Side-chain changes in a minibinder for a MarR family regulator

The target is a DNA-binding transcriptional regulator of the MarR family, from Alphaproteobacteria.

Target sequence: MSADDSDKVKEAMHRLFWVVEEVRRQYPRMELGQLAILLSVLAEPGMWARDLTGKVKLKKSALSRNVKALSNLSYLMDEEGNRREGLDLITQIPDALDQRAYLLTPTEKGRDLAERLAALMR

Starting binder sequence: MKNFKNKIFKKIFKELLEELAKNGKISPEERKKLKKKFKKLEKKIIKEIGKMTEEEKKKYEKISRYIRILLAPNADPFEIKYYVNLLKELIQ

A model of the two together, with the target as the first chain:
Amino acid sequence: MSADDSDKVKEAMHRLFWVVEEVRRQYPRMELGQLAILLSVLAEPGMWARDLTGKVKLKKSALSRNVKALSNLSYLMDEEGNRREGLDLITQIPDALDQRAYLLTPTEKGRDLAERLAALMR
Amino acid sequence: MKNFKNKIFKKIFKELLEELAKNGKISPEERKKLKKKFKKLEKKIIKEIGKMTEEEKKKYEKISRYIRILLAPNADPFEIKYYVNLLKELIQ
Repeated sequence: MSADDSDKVKEAMHRLFWVVEEVRRQYPRMELGQLAILLSVLAEPGMWARDLTGKVKLKKSALSRNVKALSNLSYLMDEEGNRREGLDLITQIPDALDQRAYLLTPTEKGRDLAERLAALMR
Repeated sequence: MKNFKNKIFKKIFKELLEELAKNGKISPEERKKLKKKFKKLEKKIIKEIGKMTEEEKKKYEKISRYIRILLAPNADPFEIKYYVNLLKELIQ
């Protein structure tokens, strides 16, 4: 690796560090798998939930759990039976042309986060 | 082929915009009508998918996603405005 390429790598790592810190500051318990799902949906609004399993290498049950955690499902129950709220960063929308399919879209809160993260990568 | 696909997308988009302008929403009747028209368009595009470049396929996929979002029940006005603007940029 040339010295120029090493400097580009170091610069990329600095920007990535600030992106991770921004997410961690606001969502300290977000898991990396959840962040991967979130970033995928922010990059491609309206992607089908079924296509995400191949992209992020998660089993269907793990994907469903993580999608719910990122969404606004205020009636979800934790392991202790307590109601928990999702992060409200994405939402599931029934596919208008395929009743068995769901699309994943960002919420306004998710889009606001995306803009902050994009600014840190500039 | 570009002219055919663009003409049909523009027609569907125009009808969607007209419904939004009239009522601020897509009525259940108009939603059903637009779904039928879009399904017909999809069948035609699938028959010609082998002639499309990868860029054209990606553009169609985005348009398809956004139309499906707009045709979902109970879309709120902010989401409608957001995706209508994205479609305007794509369909130019």

Every structure and binding outcome described here is a computational prediction, and none comes from an experiment.

The first variant changes R to E at position 68, in helix 3 of the binder. In the starting design, which is the initial baseline, R68 lies against the target's W48, D95 and L97 and forms a salt bridge with D95. The change is predicted to destabilize the complex greatly. The binder can no longer be placed reliably, probably because the charge reversal replaces attraction to D95 with repulsion.

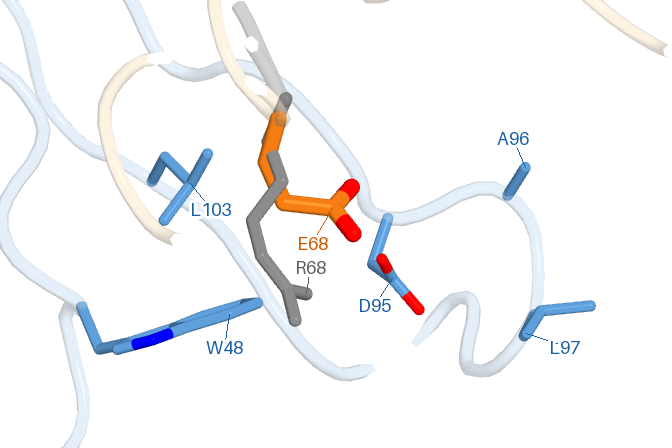
R to E at binder position 68, with the old side chain in gray, the new one in orange, and target residues including W48, D95 and L97 in blue. Dashes in these pictures mark polar contacts in a single prediction; a bond that most other predictions lack is treated as absent in the text.

Changing R to Q at position 68 puts a neutral, polar side chain in place of the same arginine. This too is predicted to destabilize the complex severely, and no dependable binding geometry emerges. Since glutamine is uncharged, repulsion alone cannot explain both results. The site likely needs arginine's positive charge, its reach, or both.

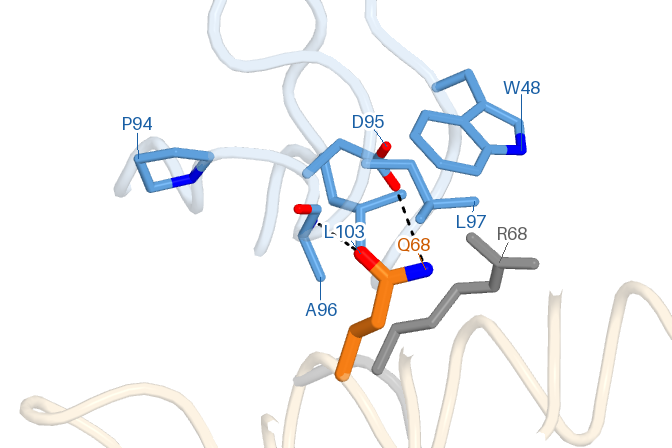
R to Q at binder position 68, shown with target W48, D95 and L97.

In binder helix 4, F78 rests against the target's E108. A change of F to H at position 78 leaves the predicted stability about the same, so it is not kept. Histidine makes no lasting contact with the target, which suggests that the phenyl ring contributes little in this baseline.

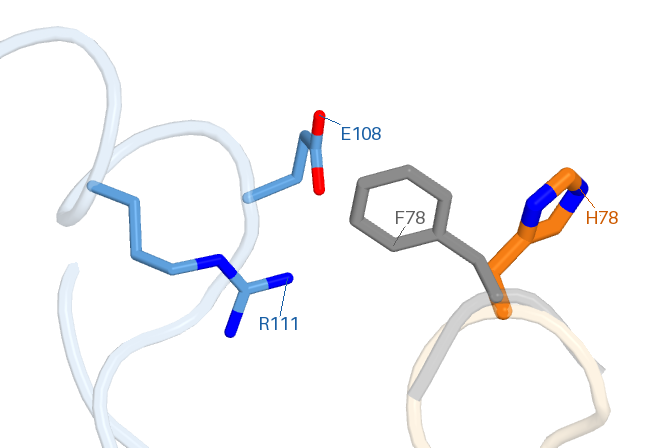
F to H at binder position 78, shown with target E108 and R111.

The next variant, F to Y at position 78, adds a hydroxyl to the ring beside target E108. It is predicted neither to stabilize nor to destabilize the complex appreciably, and F78 stays. Tyrosine touches both E108 and R111 of the target, but binder K35 loses contact with target A96, and binder E79 loses its salt bridge to R111. The gains and losses may cancel.

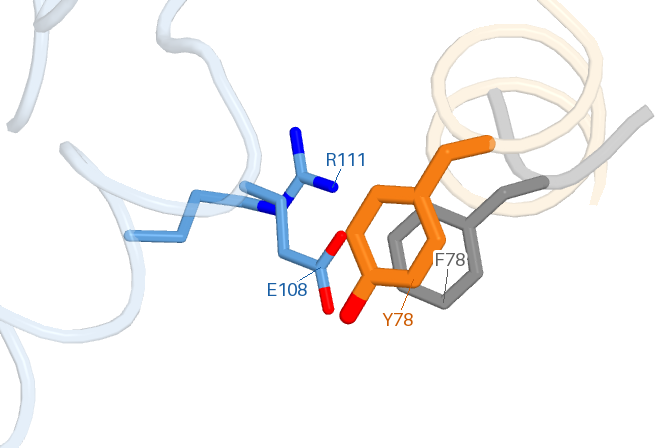
F to Y at binder position 78, shown with target E108 and R111.

In binder helix 2, E42 only grazes the target's L97. Changing E to I at position 42 is predicted to stabilize the complex, and this variant becomes the baseline. Isoleucine has no persistent target contact, so the contacts do not explain the gain. Removing a negative charge near the target loop that carries D95 might help, as might altered packing within the binder.

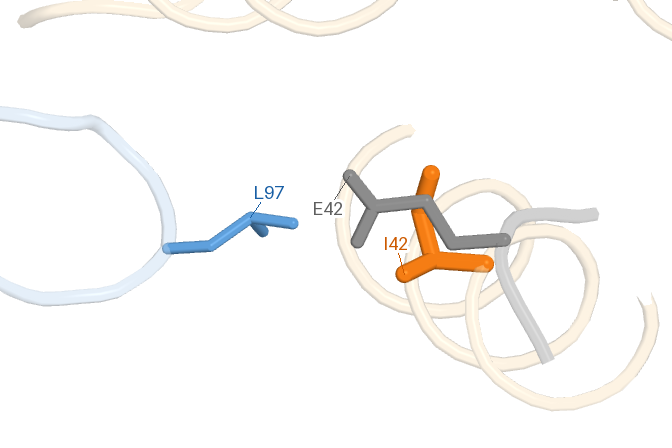
E to I at binder position 42, shown with target L97.

With I42 in place, the next change is E to Q at position 79, in helix 4. Although E79 pairs with target R111 in the starting design, in this baseline it only brushes target T91 and T105. The change is predicted to stabilize the complex and is carried forward. Q79 sits against target I93 and T105, with hydrogen bonds to T105 and the backbone of P106, while binder F78 gains contact with target T107 and R111. An amide can donate hydrogen bonds and is easier to bury than a carboxylate, which may suit this uncharged patch.

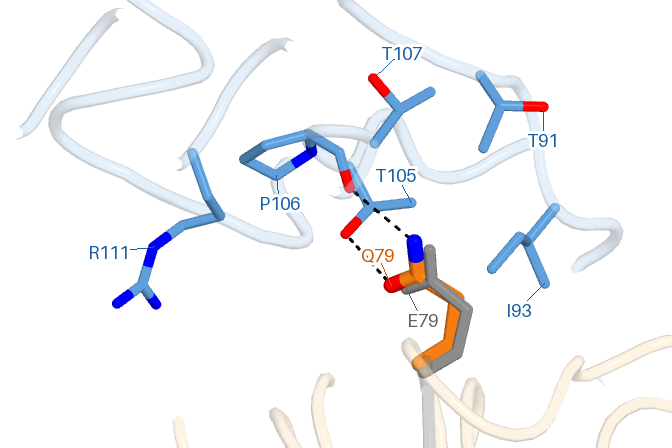
E to Q at binder position 79, shown with target I93, T105, P106 and their neighbors.

Farther along helix 4, L86 makes glancing contact with target P45. With L to R at position 86, predicted stability is essentially unchanged, and the baseline keeps leucine. Arginine finds no steady partner. Contacts shift elsewhere: binder E61 and N74 gain hydrogen bonds to target W48 and the Q92 backbone, respectively, while binder R65 loses one to the P45 backbone. These and other rearrangements appear to bring no net benefit.

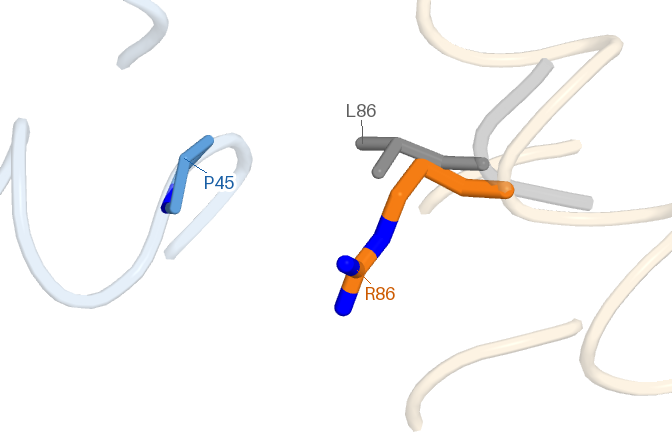
L to R at binder position 86, shown with target P45.

A72, in a binder loop, lightly touches the target's I93, P94 and A96. Changing A to M at position 72 is predicted to destabilize the complex substantially. Methionine contacts only I93. A plausible reading is that there is little room here, so a long side chain disturbs the fit of the neighboring helices.

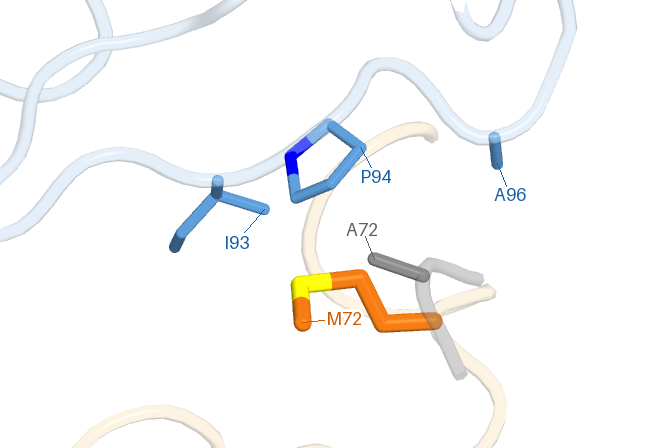
A to M at binder position 72, shown with target I93, P94 and A96.

The next variant changes Y to D at position 82, in helix 4. The tyrosine lies across target P45, P106 and R111 and forms a hydrogen bond with R111. A large destabilization of the complex is predicted, and the binder's placement becomes uncertain. Aromatic rings fit well against proline rings, and a short, charged aspartate probably cannot replace that surface.

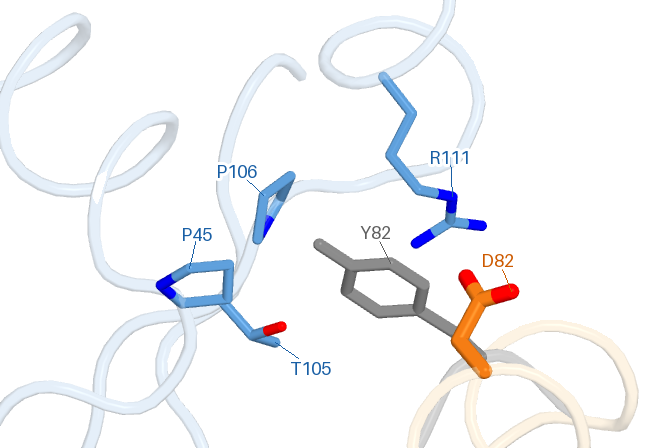
Y to D at binder position 82, shown with target P45, T105, P106 and R111.

Back in helix 2, binder F38 leans on target L97. A change of F to Y at position 38 adds just a hydroxyl, and it is predicted to destabilize the complex strongly. Tyrosine holds no steady contact with the target, while binder R65 loses its hydrogen bond to the target's P45 backbone and gains contact with L103. The polar group may be poorly tolerated in this hydrophobic spot, shifting how the binder sits.

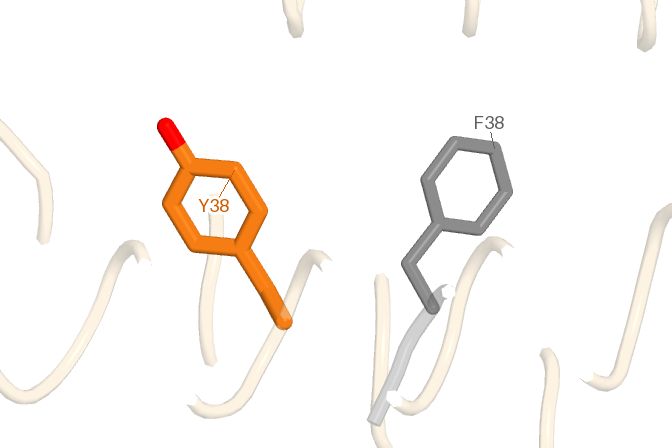
F to Y at binder position 38, with the old binder superimposed on the new pose and no target residue near enough to draw.

Changing Q to L at position 79 replaces the glutamine that touches target I93 and T105 and hydrogen-bonds to T105 and the P106 backbone. The complex is predicted to be about as stable as before, so Q79 remains. Leucine keeps the contacts with I93 and T105 without the hydrogen bonds, and binder F78 loses touch with target R111. This suggests that glutamine's advantage over glutamate owes more to an uncharged, close-fitting side chain than to particular hydrogen bonds.

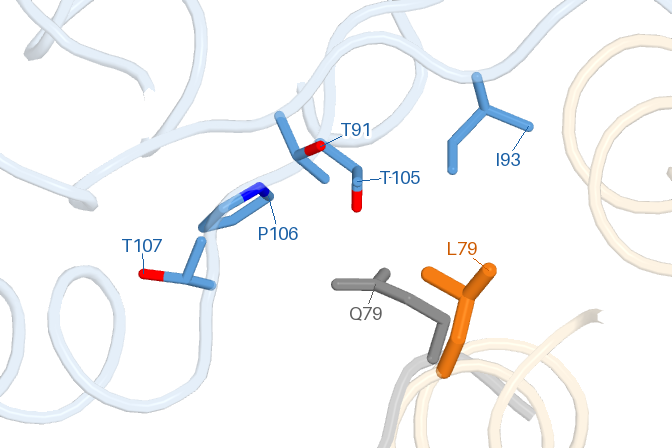
Q to L at binder position 79, shown with target I93, T105, P106 and their neighbors.

Binder Y66, in helix 3, has only marginal contact with target P45. The variant with Y to H at position 66 is predicted to destabilize the complex greatly. Histidine still just skims P45, but other contacts change. Binder R65 loses its hydrogen bond to the P45 backbone and its packing against target G46, while gaining target L103, and binder Q79 no longer rests against target T105. Tyrosine may therefore help position the residues that engage the target.

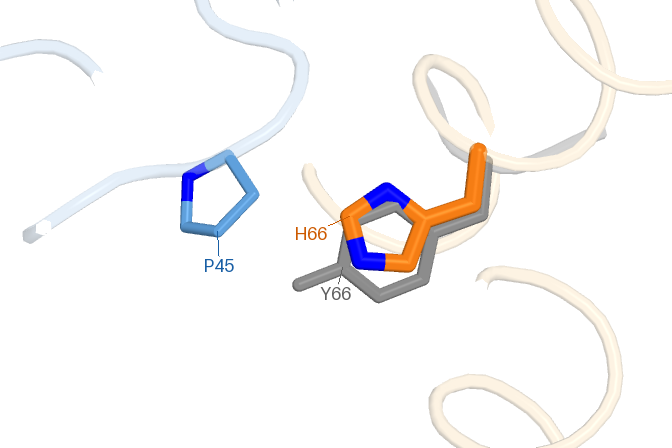
Y to H at binder position 66, shown with target P45.

The neighboring binder residue, R65, runs along target E44, G46, M47 and W48, with a salt bridge to E44 and hydrogen bonds to the backbone of P45 and G46. Changing R to K at position 65 preserves the charge. It is predicted to destabilize the complex severely, and lysine retains only the contact with M47. Charge alone seems insufficient, likely because arginine's flat guanidinium group can reach several hydrogen-bond acceptors while also offering a surface for packing.

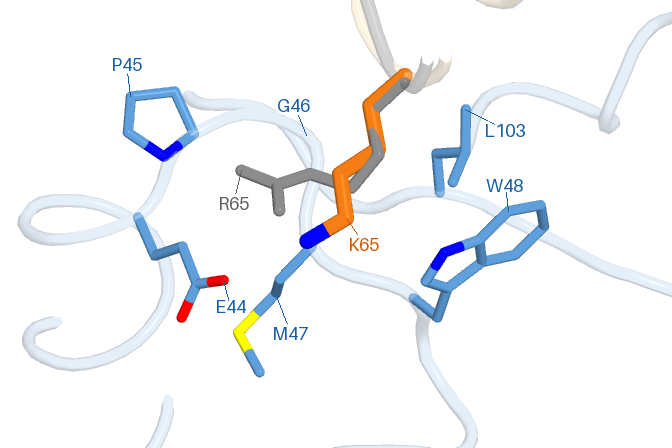
R to K at binder position 65, shown with target E44 through W48 and L103.

A change of R to H at position 65 replaces the same arginine with a small aromatic ring. This is predicted to destabilize the complex, though less than lysine does, and R65 stays. Histidine touches target G46, M47 and W48 and keeps the hydrogen bond to the G46 backbone, but lacks the links to E44 and P45. A flat hydrogen-bonding group apparently reproduces part of arginine's role.

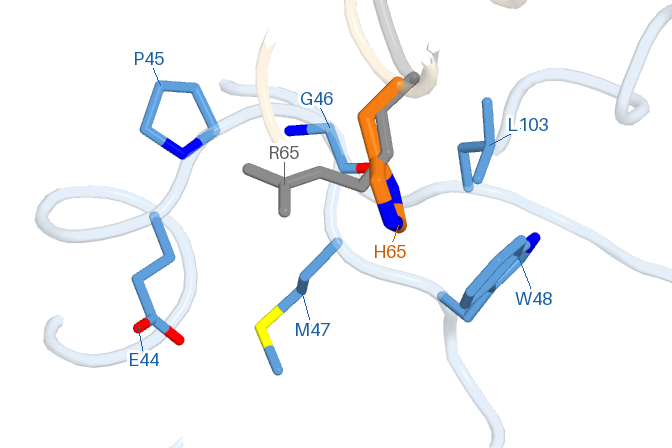
R to H at binder position 65, shown with target E44 through W48 and L103.

In helix 4, binder Y83 contacts target P45 and T105 and forms hydrogen bonds with T105 and the G46 backbone. Changing Y to H at position 83 is predicted to stabilize the complex, and the variant becomes the new baseline. Histidine keeps only the packing and hydrogen bond with T105, and binder Q79 gives up both of its interactions with that residue. The contacts alone do not explain the improvement, although the smaller ring might fit with less strain.

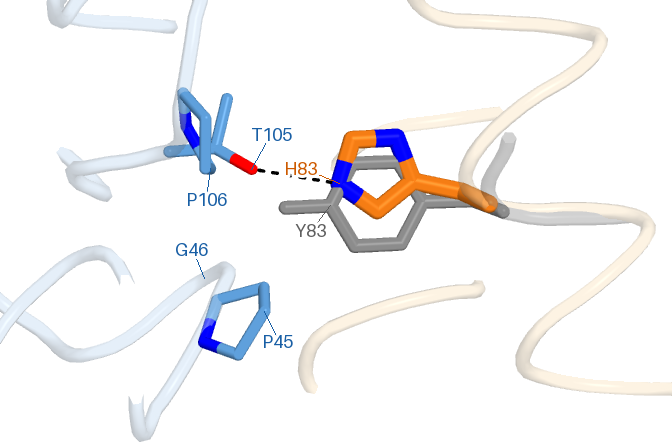
Y to H at binder position 83, shown with target P45, G46, T105 and P106.

Binder N6, in helix 1, makes no regular contact with the target. With N to L at position 6, the predicted stability of the complex holds level, and the change is not adopted. Leucine makes no contact either, as expected for a position outside the interface.

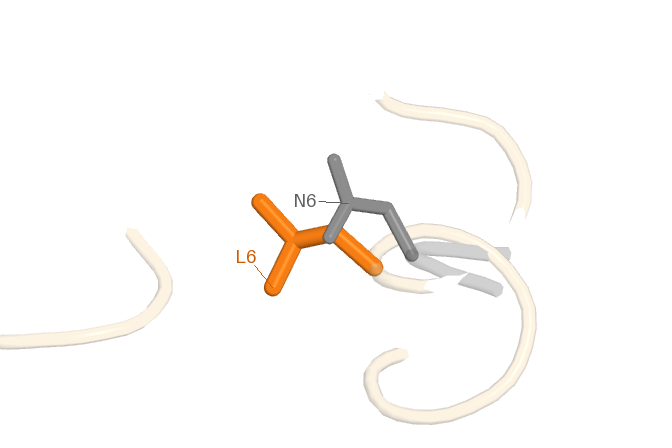
N to L at binder position 6, with no target residue near enough to draw.

The change of Y to D at position 82 now recurs in the baseline containing H83, where the tyrosine still lies against target P45, P106 and R111. Again it is predicted to destabilize the complex greatly. This time aspartate forms a salt bridge with R111, but the proline contacts are gone. Both results suggest that the ring's packing is worth more here than a complementary charge.

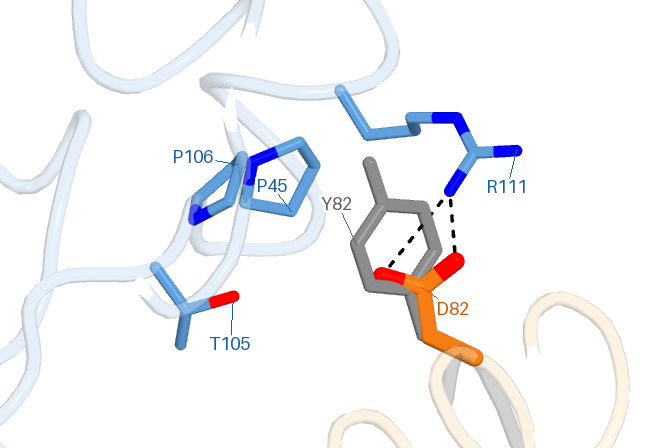
Y to D at position 82 of the binder containing H83, shown with target P45, T105, P106 and R111.

The best design overall carries E to I at position 42, E to Q at position 79 and Y to H at position 83. Together these changes are predicted to stabilize the complex greatly relative to the start, and the interface is modelled with confidence.

Final binder sequence: MKNFKNKIFKKIFKELLEELAKNGKISPEERKKLKKKFKKLIKKIIKEIGKMTEEEKKKYEKISRYIRILLAPNADPFQIKYHVNLLKELIQ

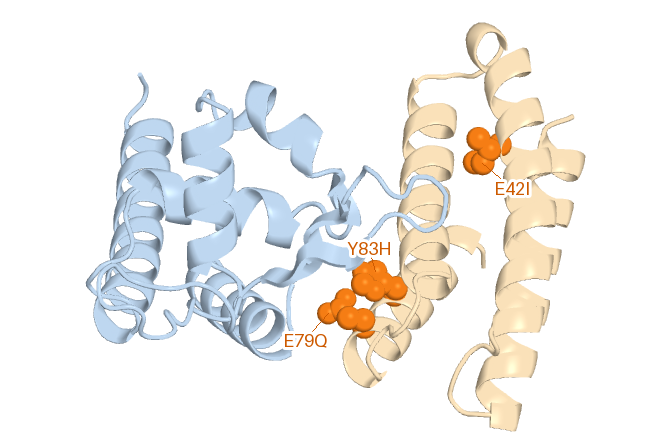
The whole final complex, with the target in pale blue, the binder in pale orange and the side chains that differ from the start as orange spheres.

For this target, the predictions favor a binder anchored by two arginines in helix 3. R65 pairs with target E44 and engages the stretch from P45 to W48, while R68 pairs with target D95 and lies against W48 and L97. They also favor tyrosine at binder position 82, across target P45, P106 and R111, and phenylalanine at position 38, against target L97. Near target I93 and T105, they prefer an uncharged side chain at binder position 79, either glutamine or leucine, and histidine over tyrosine at position 83. Residues with little direct contact matter too: the favored binder has isoleucine at 42, tyrosine at 66 and a small alanine at 72. Binder positions 6, 78 and 86 tolerate the changes tried without benefiting.

The predictions argue against replacing either arginine, even with lysine at 65, and against trading the ring at 82 for aspartate. They likewise disfavor a hydroxyl on the ring at 38, histidine at 66 and the bulk of methionine at 72.